# Side chains at the interface of a VapC minibinder

The target is the archaeal tRNA(fMet)-specific endonuclease VapC.

Target sequence: MAEVLDTRFLIEHFYSDDAETKRKTSKRLRELTERQKGILPTIVIGEVVRITCEKRGKEEAEARHLLLIRSGLQIQDLDQDIAREAGLLKCRYRNVPMGDCIIATTATMKRAKVLSDDPHFDVMREIKRTWI

Starting binder sequence: MVEEVAELFRELLQIAGKDVGGSPKRFRIIARYFFDKLLEDAAILTEDEPGAAENNARLKRMMEEIAREEFVAFLAEARRTGKLQNDN

Folding the sequences together gives this model.
């Protein structure tokens, strides 16, 4: 089953001080890209770029963006259909941030799980969540 | 795998070198990032394979040479196009 990457997965991959977490995320990313089962929403790219820029500077953020677009992940734009359905999902689950609703909607429309350690996705009955 | 990672490193430097505006300082920043990231990933992804330590050492040497070659090429191109910056 395909997996949609939440920002939390990439943040742990890039910044975890835990060697086991870095190992597990690297191996999961390889598995997803080799099998063409990894989906990367563009809102997640924006969040990674912002966080990297804040922590490491513009140059490293741009380099990390290049790595992501060359990674073999399926880049998924926020298109009109995802935007519409994410808005409807947000209306149903008012306490879920809009970004998480976009990630969740991408997963349901792609018949995928959300790859995240954030249990807030579990509030949404439409969502299957997995972790490393 | 060693050759594939090394060629990816070269390609990343060529692409990103166009985005650093003729700045040797910025080129070195992106080169260090890609070098460290690719070497770390390769080590993790091959950790259970026979000869992993030797292959990782070879990859490191190849990428060190690539970084030097691509920096020279970057400087030559920046001079040719009039973009070379004097970074402090």
């Amino acid at each position: 089953m395909a997996e949609v990457l939440d920002t939390r997965f990439l943040i742990e991959h890039f910044y975890s001080d835990d060697a086991e977490t870095k190992r597990k995320t690297s191996k999961r990313l390889r598995e997803l890209t080799e099998r063409q089962k990894g989906i990367l929403p563009t809102i997640v790219i924006g969040e990674v770029v912002r966080i990297t820029c804040e922590k490491r500077g513009k140059e490293e953020a741009e380099a990390r963006h290049l790595l992501l677009i060359r990674s073999g992940l399926q880049i998924q734009d926020l298109d009109q259909d995802i935007a519409r359905e994410a808005g409807l999902l947000k209306c149903r689950y008012r306490n879920v941030p809009m970004g998480d609703c976009i990630i969740a909607t991408t997963a349901t429309m792609k018949r995928a799980k959300v790859l995240s350690d954030d249990p807030h996705f579990d509030v949404m009955r439409e969502i299957k969540r997995t972790w490393i | 795998m060693v050759e594939e990672v090394a060629e990816l490193f070269r390609e990343l430097l060529q692409i990103a070198g166009k985005d650093v505006g003729g700045s040797p300082k910025r080129f070195r920043i992106i080169a260090r990032y890609f070098f460290d990231k690719l070497l770390e990933d390769a080590a993790i992804l091959t950790e259970d394979e026979p000869g992993a330590a030797e292959n990782n050492a070879r990859l490191k040497r190849m990428m060190e040479e690539i970084a030097r070659e691509e920096f020279v090429a970057f400087l030559a191109e920046a001079r040719r196009t009039g973009k070379l910056q004097n970074d402090n």

Every structure and binding outcome here is predicted by computation rather than measured.

## Contacts with the target's Ser26, Leu66 and Arg30

Asp41Asn, in the binder's second helix, gives a far worse predicted binder than the starting design. Asp41 hydrogen bonds to the target's Ser26. Asparagine is similar in size but uncharged, which suggests that the carboxylate matters. The variant cannot be placed reliably on the target, however, so its contacts are unknown.

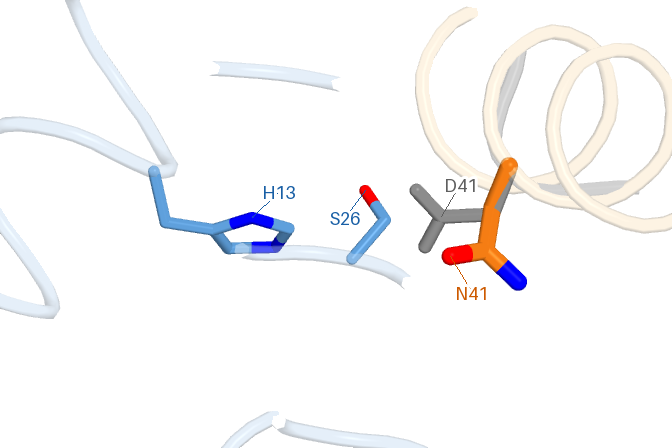
Asp41Asn overlaid on the earlier pose, with the old side chain in gray, the new one in orange and the target's His13 and Ser26 in blue. Here and below, any dashes link polar atoms that lie close in one sampled model; some don't hold up in repeat predictions, and the text doesn't count them.

Engineered into the first helix of the starting design, Leu12Ile loosens predicted binding. Leucine rests against the target's Leu66, which isoleucine only grazes, and polar links to the target's Arg64 and Lys22 disappear elsewhere. Branching nearer the backbone may give a poorer fit to this hydrophobic surface.

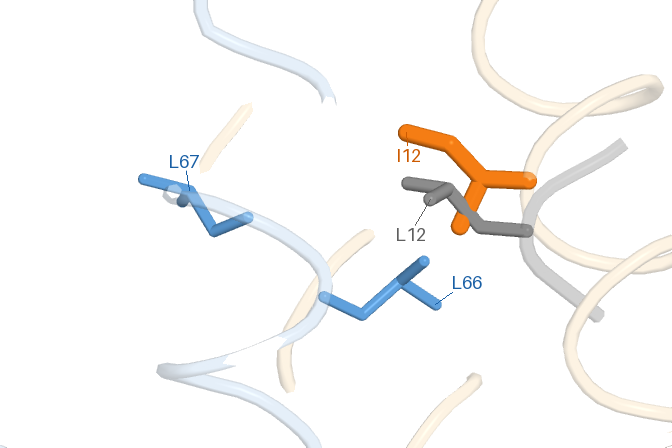
Leu12Ile beside the target's Leu66 and Leu67.

With Leu45Glu, in the second helix, the binder is predicted to underperform the starting design. Leucine lies against the target's Lys27 and Arg30. Glutamate forms a salt bridge with that arginine but also approaches the target's negatively charged Glu34. The binder shifts, and its Leu12 and Ile15 leave the target's Leu66. Repulsion and lost packing plausibly outweigh the new attraction.

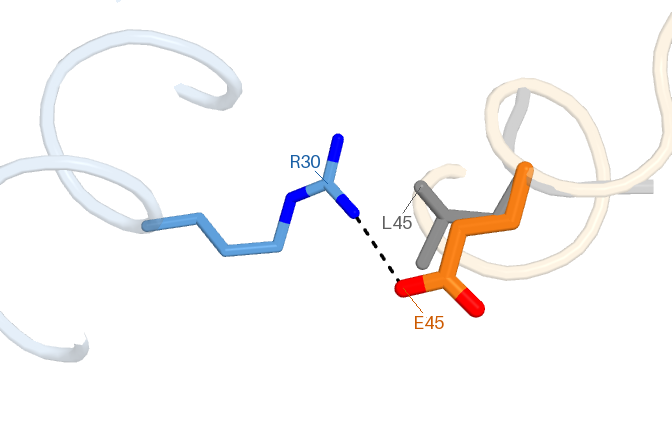
Leu45Glu near the target's Arg30, with the old binder overlaid on the new pose.

## The first helix along the target's Glu62, Leu66 and Arg70

The Asp19Val mutation is computed to be beneficial relative to the starting design. Aspartate has no consistent partner, whereas valine lightly brushes the target's Glu62 and Leu66. With so little contact, the benefit may come partly from removing a negative charge near that glutamate. This variant becomes the best design so far.

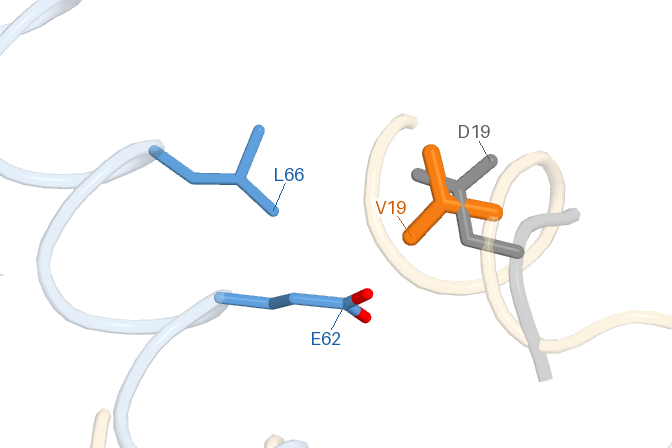
Asp19Val with the target's Glu62 and Leu66.

For Ile15Asp, the predicted result is a gain over the best design so far. Isoleucine packs against the target's Leu66 and Arg70. Aspartate still touches the leucine and forms a salt bridge with the arginine, so it appears to add charge pairing while retaining useful packing. Asp15 is carried forward with Val19.

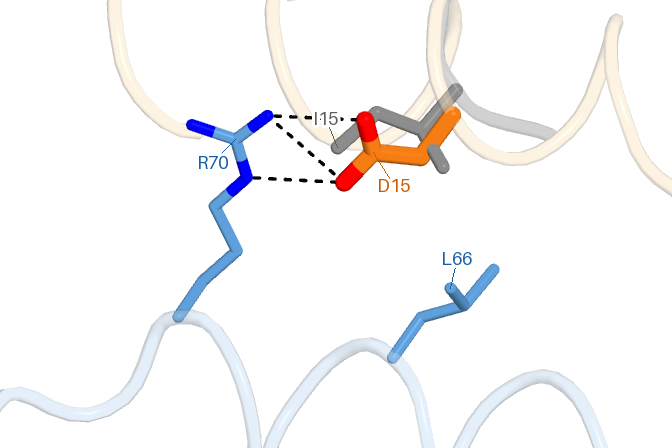
Ile15Asp with the target's Leu66 and Arg70.

## The second helix near the target's His13, Lys22 and Arg23

Lys37Tyr gives a better predicted binder than the best design so far. Both side chains hydrogen bond to the target's His13 and lie against its His13, Phe14 and Leu67, so the partners alone do not explain the gain. A broad, rigid ring may fit this partly aromatic patch better than a flexible, charged chain. Tyr37 joins Asp15 and Val19 in the best design so far.

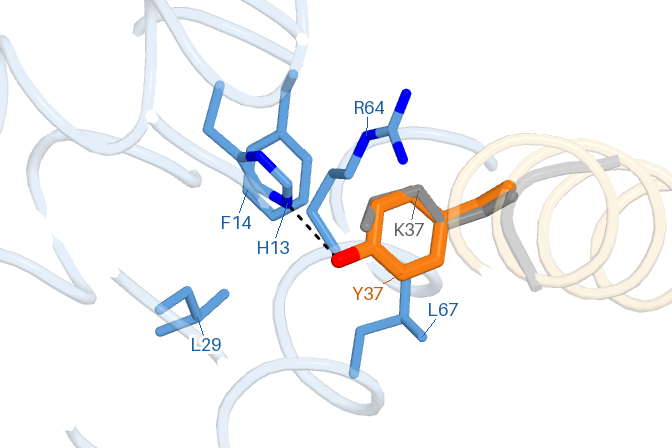
Lys37Tyr among the target's His13, Phe14, Leu29, Arg64 and Leu67.

Introduced into that design, Ile44Trp leaves predicted binding about the same. Isoleucine touches the target's Arg23, and tryptophan also reaches its Ala19 and Lys22. Covering more surface brings no evident advantage here, and Ile44 stays.

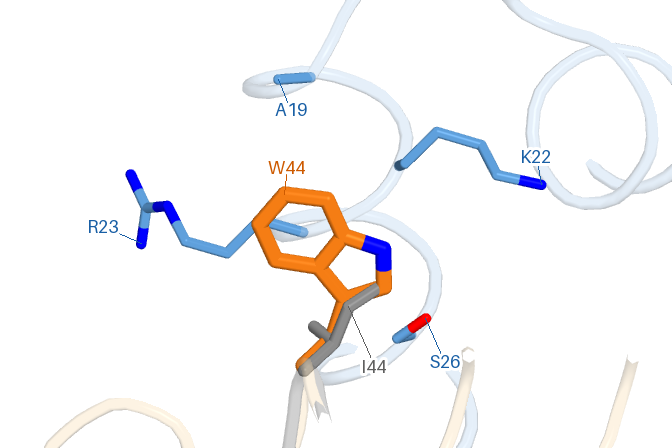
Ile44Trp beside the target's Ala19, Lys22, Arg23 and Ser26.

With Glu40Ala, the binder is expected to perform like the best design so far. Glutamate's salt bridge to the target's Lys22 disappears, and alanine finds no lasting contact. This ion pair may contribute little, as often happens when water competes for both charges. The mutation is not kept.

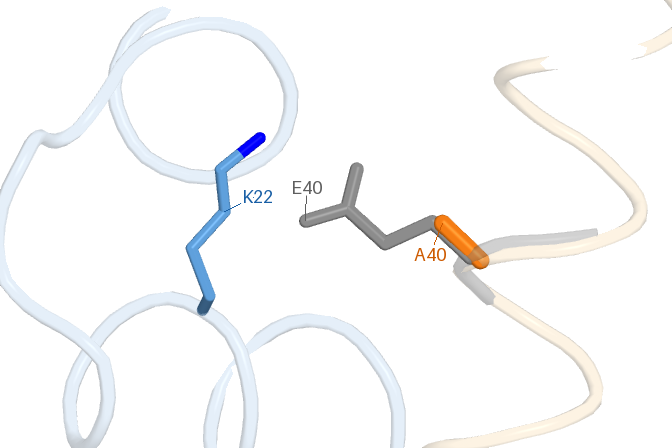
Glu40Ala and the target's Lys22.

The Ile44Tyr mutation is computed to be inconsequential. Tyrosine keeps isoleucine's contact with the target's Arg23 and adds one with its Lys22. As with tryptophan, a larger side chain seems to be tolerated without being useful, so Ile44 is retained.

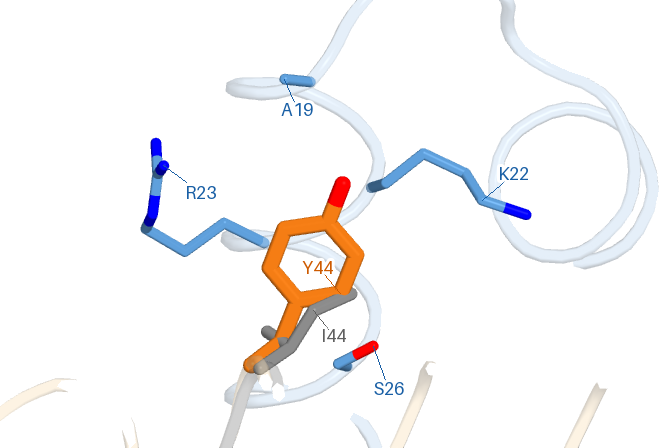
Ile44Tyr beside the target's Ala19, Lys22, Arg23 and Ser26.

For Tyr37Ala, the modelled result is a loss relative to the best design so far. Alanine gives up the hydrogen bond to the target's His13 and the packing against its His13 and Phe14, and only skims its Arg64 and Leu67. A methyl group is probably too short to span this patch.

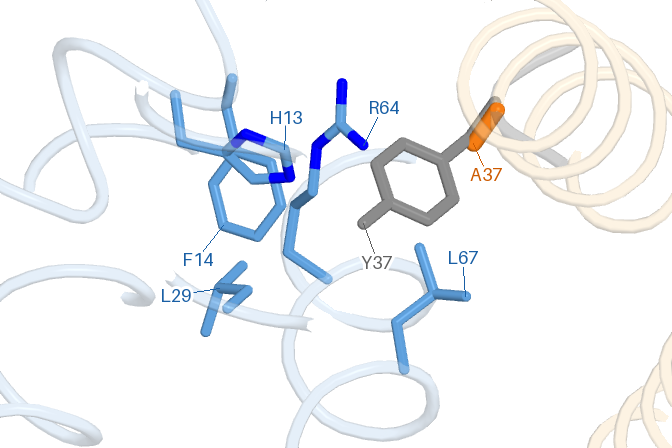
Tyr37Ala among the target's His13, Phe14, Leu29, Arg64 and Leu67.

## Both helices around the target's Leu66 and Leu67

Leu12Phe gives a far worse predicted binder than the best design so far. In that design, Leu12 of the first helix contacts the target's Leu66, Leu67 and Arg70, while phenylalanine keeps only the latter two. The bulky ring may fit poorly, although the contact changes hardly account for so large a loss.

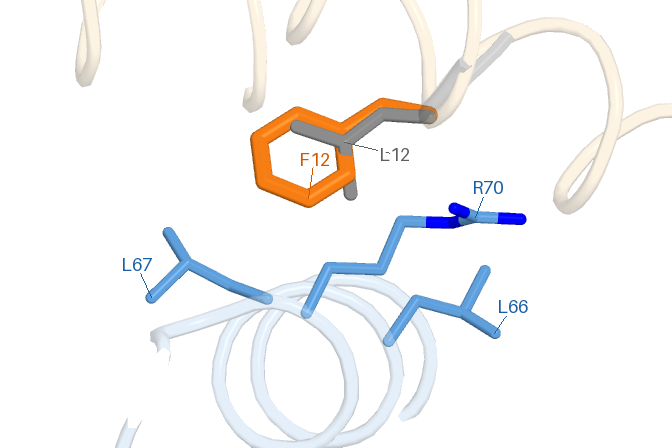
Leu12Phe with the target's Leu66, Leu67 and Arg70.

Made at the neighbouring binder position, Glu11Gln preserves predicted binding. The salt bridge to the target's Arg70 gives way to a hydrogen bond and packing against the same residue. The charge may be dispensable because the binder's Asp15 also pairs with that arginine. With no clear gain, Glu11 stays.

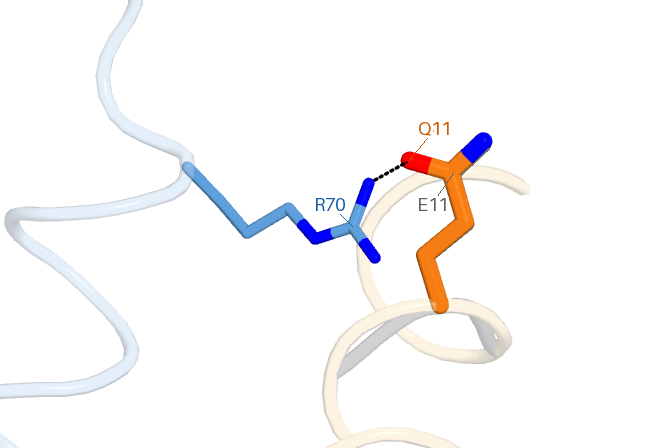
Glu11Gln and the target's Arg70.

With Ile30Tyr, in the second helix, the binder is predicted to fall short of the best design so far. Tyrosine keeps isoleucine's contacts with the target's Glu59, Glu62 and Ala63, reaches its Leu66 and hydrogen bonds to its Glu62. Meanwhile, the binder's Val19 loses its packing, Tyr33 its hydrogen bond and Glu40 its salt bridge. Making room for the ring may cost more than its new contacts return.

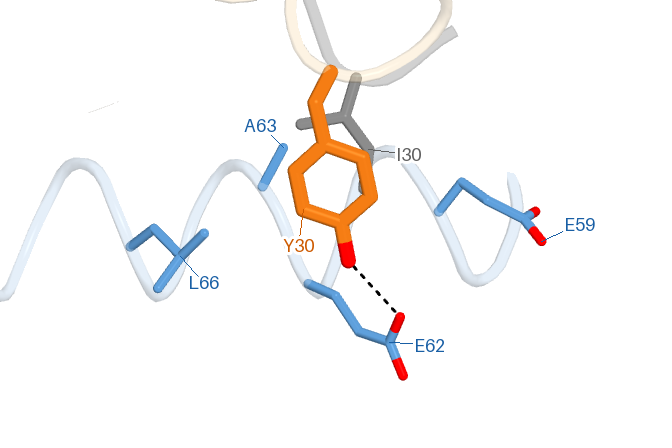
Ile30Tyr with the target's Glu59, Glu62, Ala63 and Leu66.

Leu12Ile, now tested alongside Asp15, Val19 and Tyr37, is again computed to be detrimental. Isoleucine touches the target's Leu67 and Arg70 but misses its Leu66, as phenylalanine does. This suggests that position 12 depends on leucine's shape as well as its hydrophobicity.

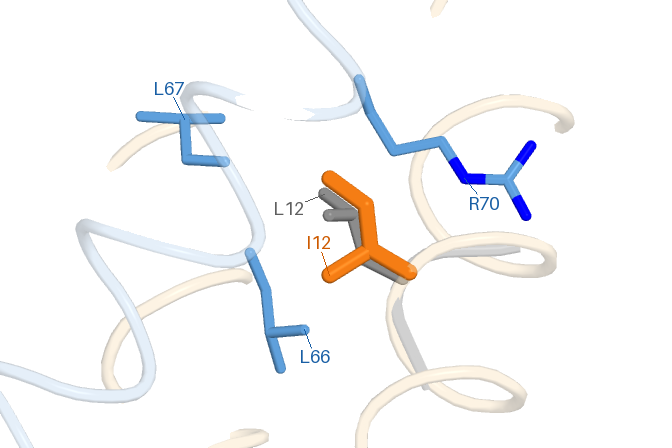
Leu12Ile with the target's Leu66, Leu67 and Arg70.

For Tyr37Gly, the predicted result is weaker binding than in the best design so far. Glycine keeps none of tyrosine's contacts with the target's His13, Phe14 and Leu67, and the binder's Phe34 also parts from that leucine. As with alanine, the missing side chain is the likely cause, and glycine may also destabilize the second helix.

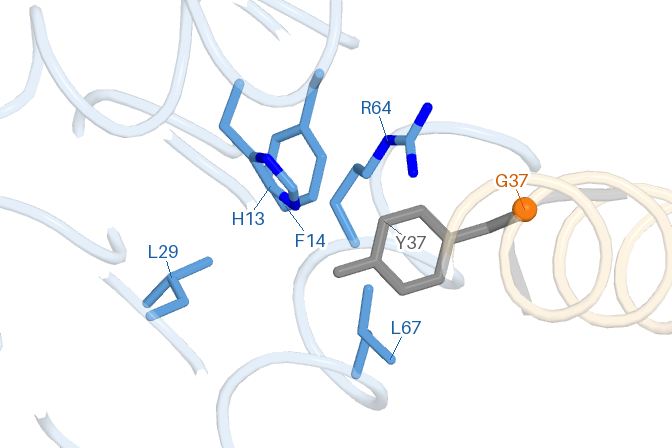
Tyr37Gly among the target's His13, Phe14, Leu29, Arg64 and Leu67.

Asp15Tyr, in the first helix, gives a far worse predicted binder. Tyrosine still meets the target's Leu66 and reaches its Ile69, but the salt bridge to its Arg70 is gone. The binder's Val19 and Ile30 also lose touch with the target's Glu62. Since aspartate outranks both isoleucine and tyrosine, this position seems to suit a short acidic side chain.

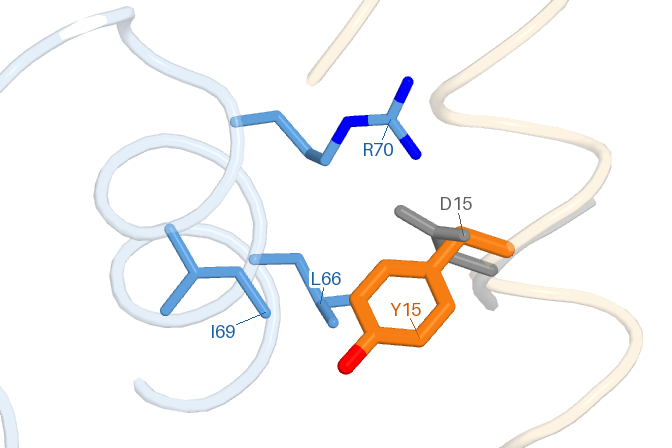
Asp15Tyr with the target's Leu66, Ile69 and Arg70.

## The interface as a whole

The best design overall carries Ile15Asp, Asp19Val and Lys37Tyr. It is predicted to bind far better than the starting design, and its interface is modelled with confidence.

Final binder sequence: MVEEVAELFRELLQDAGKVVGGSPKRFRIIARYFFDYLLEDAAILTEDEPGAAENNARLKRMMEEIAREEFVAFLAEARRTGKLQNDN

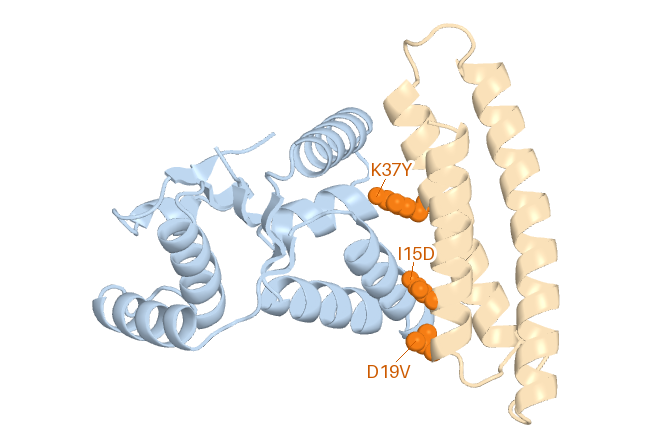
The final complex, with the target in pale blue, the binder in pale orange and the side chains that differ from the start as orange spheres.

On the binder's first helix, the predictions favor leucine at 12 against the target's Leu66 and Leu67, aspartate at 15 paired with its Arg70, and valine over aspartate at 19 beside its Glu62. On the second helix, they favor a compact isoleucine at 30, tyrosine at 37 against the target's His13 and Phe14, aspartate at 41 bonded to its Ser26, and a nonpolar leucine at 45 along its Lys27 and Arg30.

Binder positions 11, 40 and 44 tolerate the substitutions tried. The predictions argue against aromatic bulk at 12, 15 and 30, isoleucine at 12, very small residues at 37, a neutral amide at 41 and a negative charge at 45.